Scientist: The target is 4-hydroxybenzoyl-CoA thioesterase/acyl-CoA thioester hydrolase from an unclassified Candidatus Kentron.

Target sequence: MNASNGDFALRVRVYREDTDDLGVVYYANYLKFMGRARAEWLRSLGFDQVMWMREERVTFVIRKIAVDFLRPARLEDMVTVGTRLQNFGQASLDFEQKVSSMTGELLCRADVKIACVNADTLAPRRIPQDLITRLTV

Starting minibinder: MESFLDKFDKLSPKDKEKIFEVVKKFLKPALEEEEQSVEAYVDSNNRLVLELSDGTSLELEFVGEGYVQVAVLRKGKFEMELIPLS

Predicted starting complex, target first:
């Protein structure tokens, strides 16, 4: 798996609970789509959140996020959430995420920094070495 | 139990400065475009909310033990930062 080539994508169907009365996605729900995509990106690299939470008391939190909302997604749309690792440190991962329509139109773009923390205290903590190793090959 | 303002008053000057710098950064685009009036209040979820006359909304919230979250929603944009406290 090569996280740096920009190919990681998650397809998401827009359901009624994601939308307002007019069938337009609430802006906050783009954040949920992107969060789901980051979770699946991490899973693809061997980070099982339930296992790591139980065994290592590790989780990720958003440290910084900046989002541009460009065009609406609508009920029953299928969107693609692209996730690209831009950079990483010993305790942080930096992503560019894009939500696109089936025709490739950009709907939403974000820069996201997540930090590895102890799940009980939220104190900063090193990313598990197995994950770091996967990022450097 | 403790109100946002009470918790804020207990912060060190350095922690207050860290928060101010993020708030200033997040509000800068709105303040540079036009003069704004600002309404400030603590909401039912114990968040300090700043609402600017152009519709910009900024919220501050204590998170866990040792962070303040600052978030701003401005036309077409959302930003958030989690600030560690000393």
């Amino acid at each position: 798996m090569n996280a740096s080539n920009g190919d990681f994508a998650l397809r998401v169907r827009v359901y009624r609970e994601d939308t307002d009365d007019l069938g337009v996605v609430y802006y906050a729900n783009y954040l949920k789509f992107m969060g789901r995509a980051r979770a699946e990106w991490l899973r693809s690299l061997g980070f099982d959140q339930v296992m790591w939470m139980r065994e290592e008391r590790v989780t990720f939190v958003i440290r910084k996020i900046a989002v541009d909302f460009l065009r609406p997604a609508r009920l029953e749309d299928m969107v693609t959430v692209g996730t690209r690792l831009q950079n990483f440190g010993q305790a942080s991962l930096d992503f560019e995420q894009k939500v696109s329509s089936m025709t490739g139109e950009l709907l939403c773009r974000a820069d996201v920094k997540i930090a590895c923390v102890n799940a009980d205290t939220l104190a900063p903590r090193r990313i598990p070495q197995d994950l770091i190793t996967r990022l450097t090959v | 139990m403790e109100s946002f303002l009470d918790k804020f008053d207990k912060l060190s000057p350095k922690d207050k400065e860290k928060i101010f710098e993020v708030v200033k950064k997040f509000l800068k685009p709105a303040l540079e475009e036009e003069e704004q009036s600002v309404e400030a209040y603590v909401d039912s979820n114990n968040r300090l909310v700043l609402e600017l006359s152009d519709g910009t909304s900024l919220e501050l919230e204590f998170v866990g033990e040792g962070y303040v979250q600052v978030a701003v929603l401005r036309k077409g944009k959302f930003e958030m930062e989690l600030i560690p406290l000393s």

All structures and binding effects here are computational predictions rather than measurements.

The first variant combines L73Q, E79T, E81K and P84G. The original residues touch the target's Y27, A66, K64 and R63, respectively. How does it look for binding?

Colleague: Poor; predicted binding deteriorates sharply. Q73 and T79 keep their partners, but K81 only grazes the target's R63 and K64, and G84 loses steady contact. Lysine may be repelled by those positive neighbors, though no substitution is isolated.

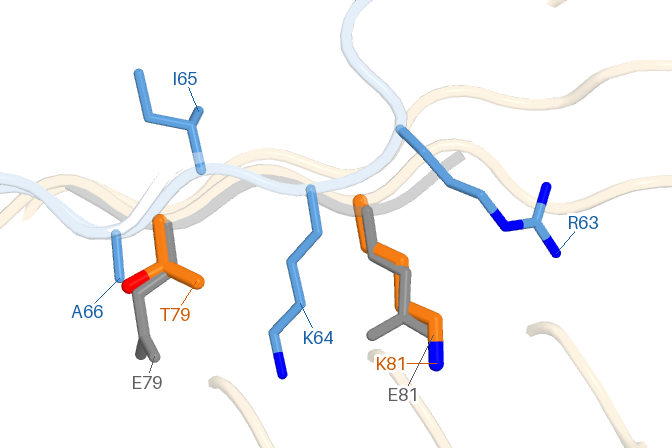
E79T and E81K near target R63, K64 and A66, with old side chains gray, new ones orange and target residues blue. Each close-up shows one of several predicted models, with close polar atoms joined by dashes; the text counts only contacts that most of the models share.

Scientist: Next come Y67F, L73F, F78L and E81S. Binder Y67 rests on target L122 and hydrogen-bonds to its backbone, while F78 lies against target L31, I65, V67 and F69. True or false: this variant binds less tightly than the template, our best design so far.

Colleague: True, far less tightly in the prediction. F67 loses the hydrogen bond, F73 trades target Y27 for F69, L78 no longer reaches I65, and S81 hardly meets the target. Any of these could contribute.

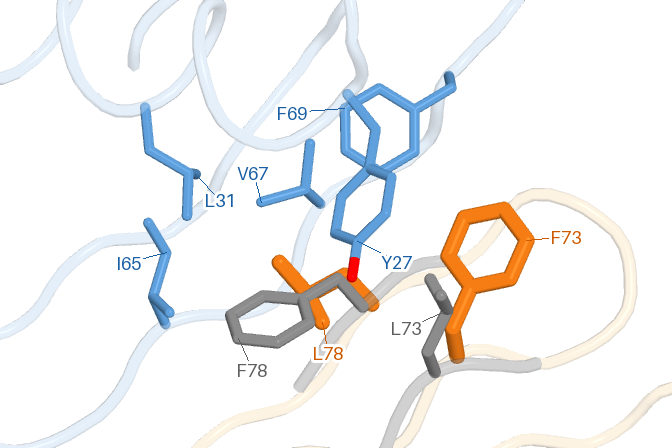
F78L and L73F with target Y27, L31, I65, V67 and F69.

Scientist: Binder K77 forms a salt bridge with target D68. Which direction does affinity move with Y67N, K77P, E79M and E81D together?

Colleague: Steeply downward, as modelled, and no reliable binding arrangement emerges. Proline cannot keep the salt bridge and tends to distort strands, making it one suspect among the substitutions.

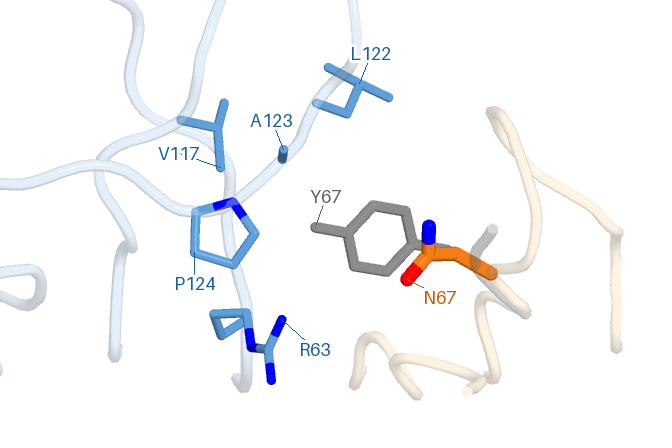
Y67N, overlaid on the template's pose, near target R63, V117, L122 and A123.

Scientist: State how F78M alone alters the interaction. Besides its hydrophobic contacts, F78 pairs its backbone with target V67.

Colleague: The predicted interaction is essentially unaltered, so F78 stays. Methionine loses target L31 but keeps I65, V67, F69 and the backbone bond. A flexible, greasy chain apparently covers enough of this patch.

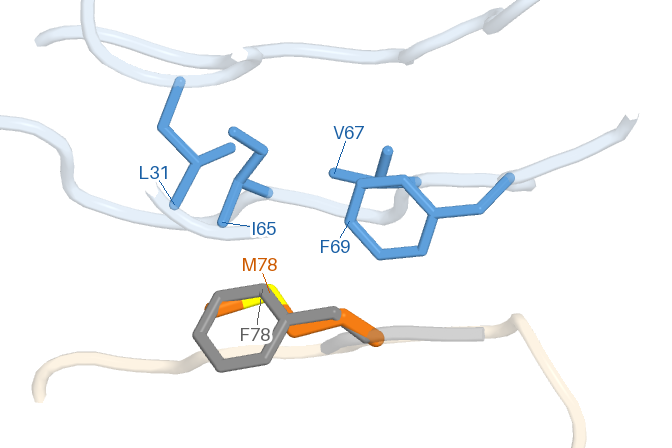
F78M with target L31, I65, V67 and F69.

Scientist: Y67M replaces the tyrosine that hydrogen-bonds to target L122. Is its effect on affinity enhancing, neutral or detrimental?

Colleague: Computed as neutral, and it is not kept. Methionine still leans on L122 without the hydrogen bond, suggesting that nonpolar contact is sufficient here.

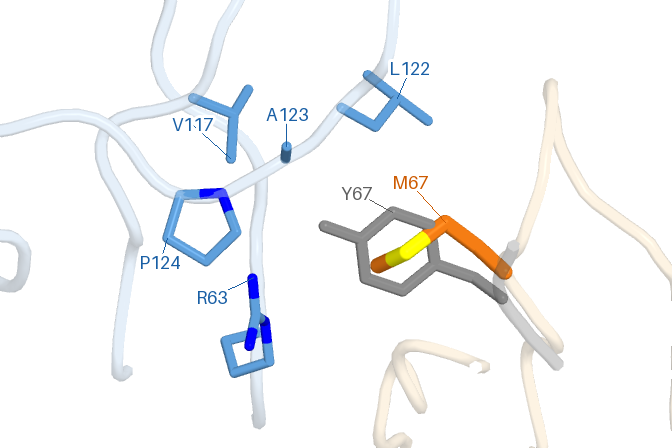
Y67M near target R63, V117, L122 and A123.

Scientist: Binder M80 sits against target I62 and I65, with a backbone bond to I65. How does a variant with L73K, F78V, M80V and E81Y look?

Colleague: Poor; expected binding falls heavily, and the binder cannot be placed with confidence. The short valines and charged lysine may leave hydrophobic surface uncovered, but their effects cannot be separated.

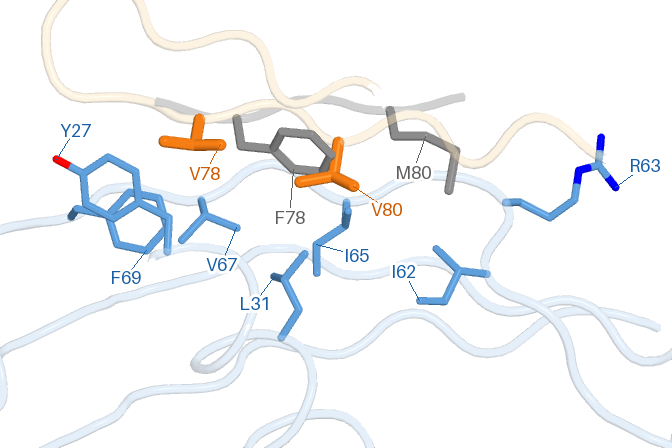
F78V and M80V with target L31, I62, I65, V67 and F69.

Scientist: True or false: M80W, putting a larger side chain beside those target isoleucines, binds less tightly than the template.

Colleague: True, by a wide predicted margin, with no dependable pose. The rigid indole is probably too bulky for a space that methionine can bend into.

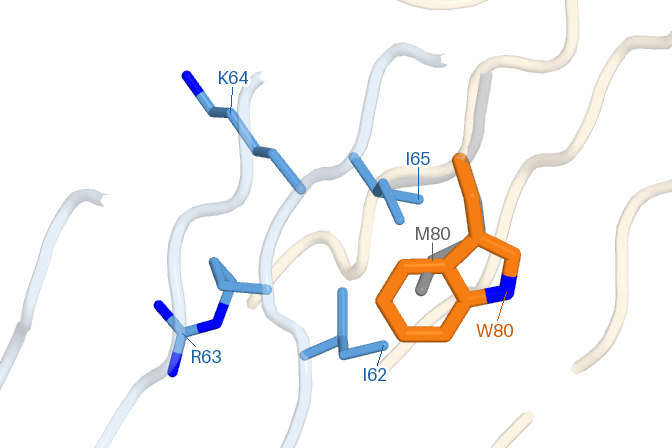
M80W with target I62, R63, K64 and I65.

Scientist: Binder E79 touches target A66. Which way does affinity move with E79K?

Colleague: Nowhere much, by prediction, so the template stands. Lysine also touches A66. Tolerance of a charge reversal suggests that charge matters little here.

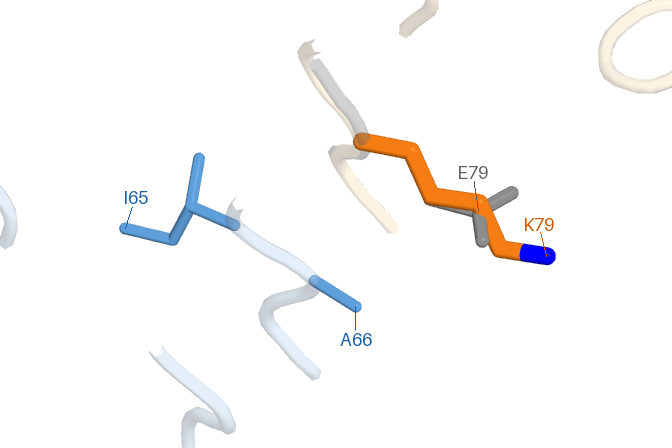
E79K beside target I65 and A66.

Scientist: G76, in a binder loop, makes a backbone hydrogen bond with target F69. State how G76N alters the interaction.

Colleague: The predicted interaction is enhanced, and this variant becomes the template. N76 makes the same backbone bond, so that contact doesn't explain the gain. Asparagine can adopt turn shapes usually associated with glycine while being less flexible, which may steady the loop.

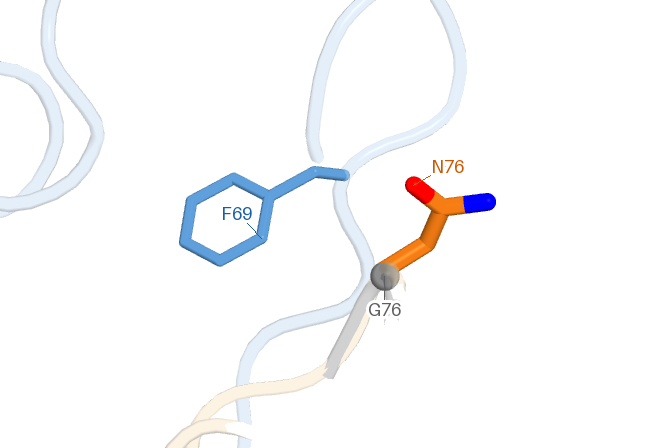
G76N beside target F69.

Scientist: On that template, E79M replaces the glutamate next to target A66. How would you classify it?

Colleague: Neutral in the model, and not carried forward. Methionine keeps the A66 contact. Negative, positive and nonpolar chains fare alike, perhaps because the small alanine offers little surface to bury.

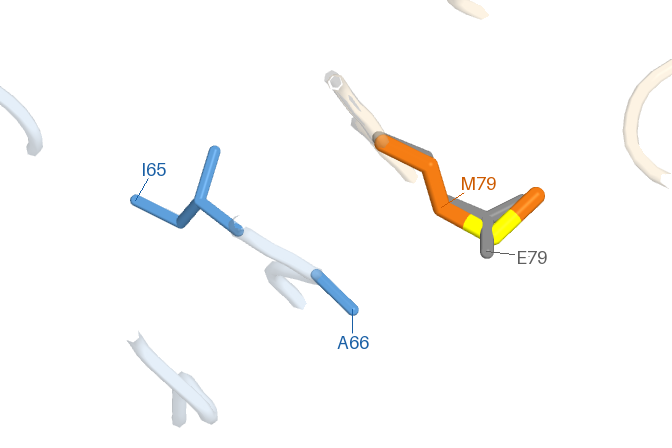
E79M beside target I65 and A66.

Scientist: How does M80E look, replacing the methionine against target I62 and I65?

Colleague: Poor; computed binding deteriorates greatly. Glutamate keeps its backbone bond and contact with I65 but loses I62. Binder F78 also loses a contact it makes with target Y27 in this template. Charge is probably costly among these isoleucines, so together with M80W, this suggests both size and polarity matter.

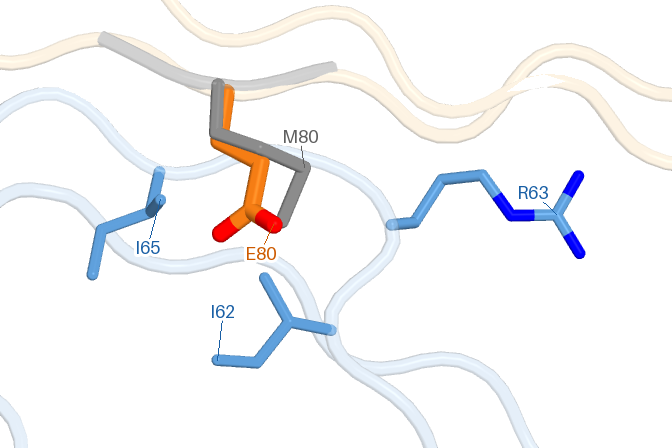
M80E with target I62, R63 and I65.

Scientist: Binder L82 lies against target R63, pairs with its backbone, and makes a further hydrogen bond to it through its own backbone. True or false: L82Y binds less tightly than the template.

Colleague: True, much less tightly as predicted. Tyrosine keeps the pairing and packing with R63 and even reaches target L122, but the further hydrogen bond disappears, as does binder F78's contact with target Y27. The larger ring may push the strand out of position.

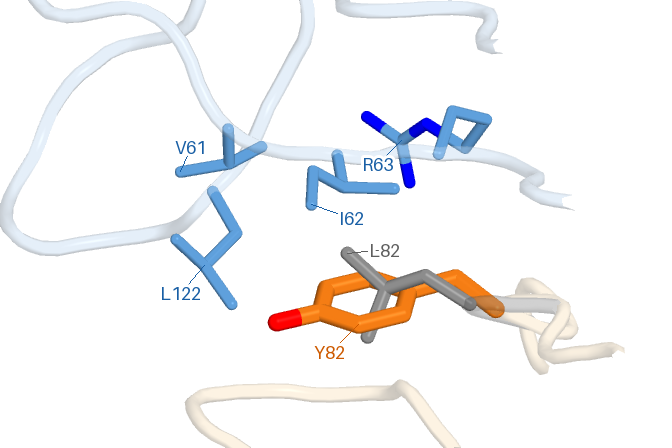
L82Y with target V61, I62, R63 and L122.

Scientist: Binder L73 rests on target Y27. Which direction does affinity move with L73I?

Colleague: It is expected to stay about level, so leucine remains. Isoleucine meets Y27 too, presumably offering the ring a similar hydrophobic surface.

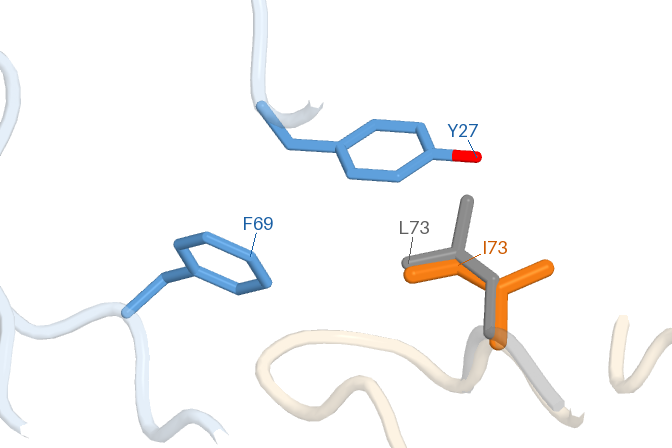
L73I with target Y27 and F69.

Scientist: Now take G64A, E65P, Y67F and P84E. In the binder, G64 just brushes target L122, E65 has no lasting target contact, Y67 packs against and hydrogen-bonds to L122, and P84 touches target R63. How is the interaction altered?

Colleague: It is predicted to be enhanced, and all four substitutions enter the template. A64 now presses against L122, and F67 stays on it without the hydrogen bond. Neither P65 nor E84 makes steady target contact. The added methyl may improve packing and proline may stiffen its loop, but the gain belongs to the set. Y67F also appeared in a much poorer variant, which shows how little a combination reveals about each member.

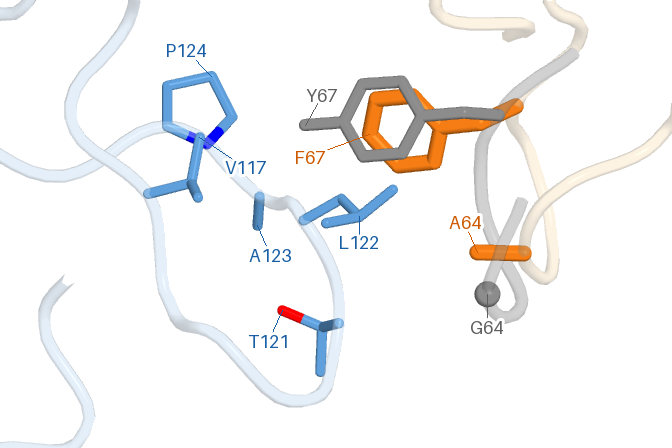
Y67F and G64A near target V117, T121, L122 and A123.

Scientist: F78W enlarges the ring lying against target L31, I65, V67 and F69. Enhancing, neutral or detrimental?

Colleague: Detrimental; predicted affinity drops, so F78 stays. Tryptophan keeps the other partners and the backbone bond but stops packing against V67. Binder N76 gains a hydrogen bond to the backbone of target F69, while binder L73 loses target Y27. The extra bulk seems to disturb a patch that accommodates phenylalanine or methionine.

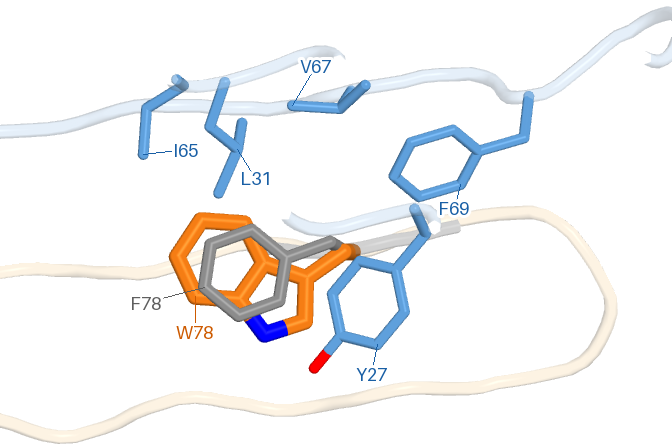
F78W with target Y27, L31, I65, V67 and F69.

Scientist: How do K77P, F78V, E79R and L82M look together? In this template, K77 only skims target V67, D68 and F69. F78 covers the hydrophobic patch, E79 touches target A66, and L82 pairs with target R63.

Colleague: Poor; modelled binding deteriorates severely, with no trustworthy placement. K77P and F78V each appeared in an earlier variant that also lacked one. A distorted strand or an underfilled patch could be responsible, though neither substitution appears alone.

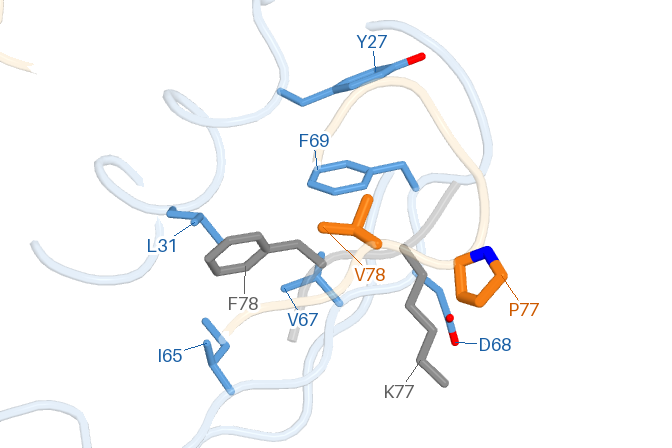
F78V and K77P with target L31, I65, V67, D68 and F69.

Scientist: Which design is best overall, and what does this target want from a binder?

Colleague: The best carries G64A, E65P, Y67F, G76N and P84E. It is predicted to bind better than the starting design, with a confidently modelled interface.

Final sequence: MESFLDKFDKLSPKDKEKIFEVVKKFLKPALEEEEQSVEAYVDSNNRLVLELSDGTSLELEFVAPGFVQVAVLRKNKFEMELIELS

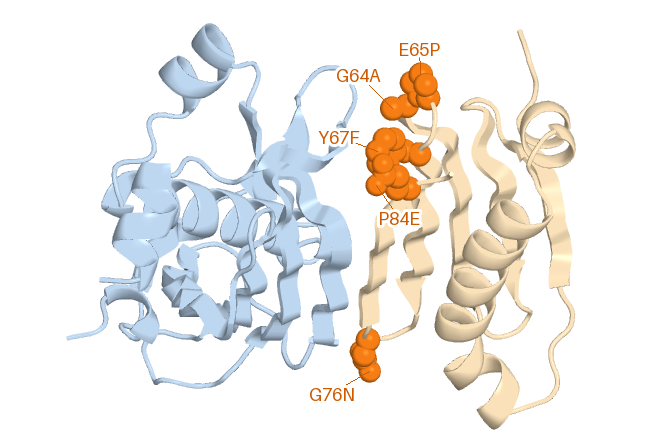
The final complex, with the target pale blue, the binder pale orange and side chains that differ from the start as orange spheres.

Colleague: The predictions favor a binder that lays a strand alongside the target's own, with the backbones of binder positions 76, 78, 80 and 82 hydrogen-bonded to target F69, V67, I65 and R63. Asparagine is preferred to glycine in the loop at 76.

The side chains along that strand need the right fit. Binder position 78 suits phenylalanine or methionine over target I65, V67 and F69, position 80 favors methionine against I62 and I65, and position 82 prefers leucine to tyrosine beside R63. On the flanks, leucine or isoleucine at 73 covers target Y27, while nonpolar groups at 64 and 67 meet target L122, where the hydrogen bond appears dispensable. Position 79 tolerates either charge or none.

The predictions argue against tryptophan at 78 or 80, glutamate at 80 and tyrosine at 82. Proline at 77, valine at 78 and replacing E81 beside target K64 also warrant caution, though that evidence comes only from combined substitutions.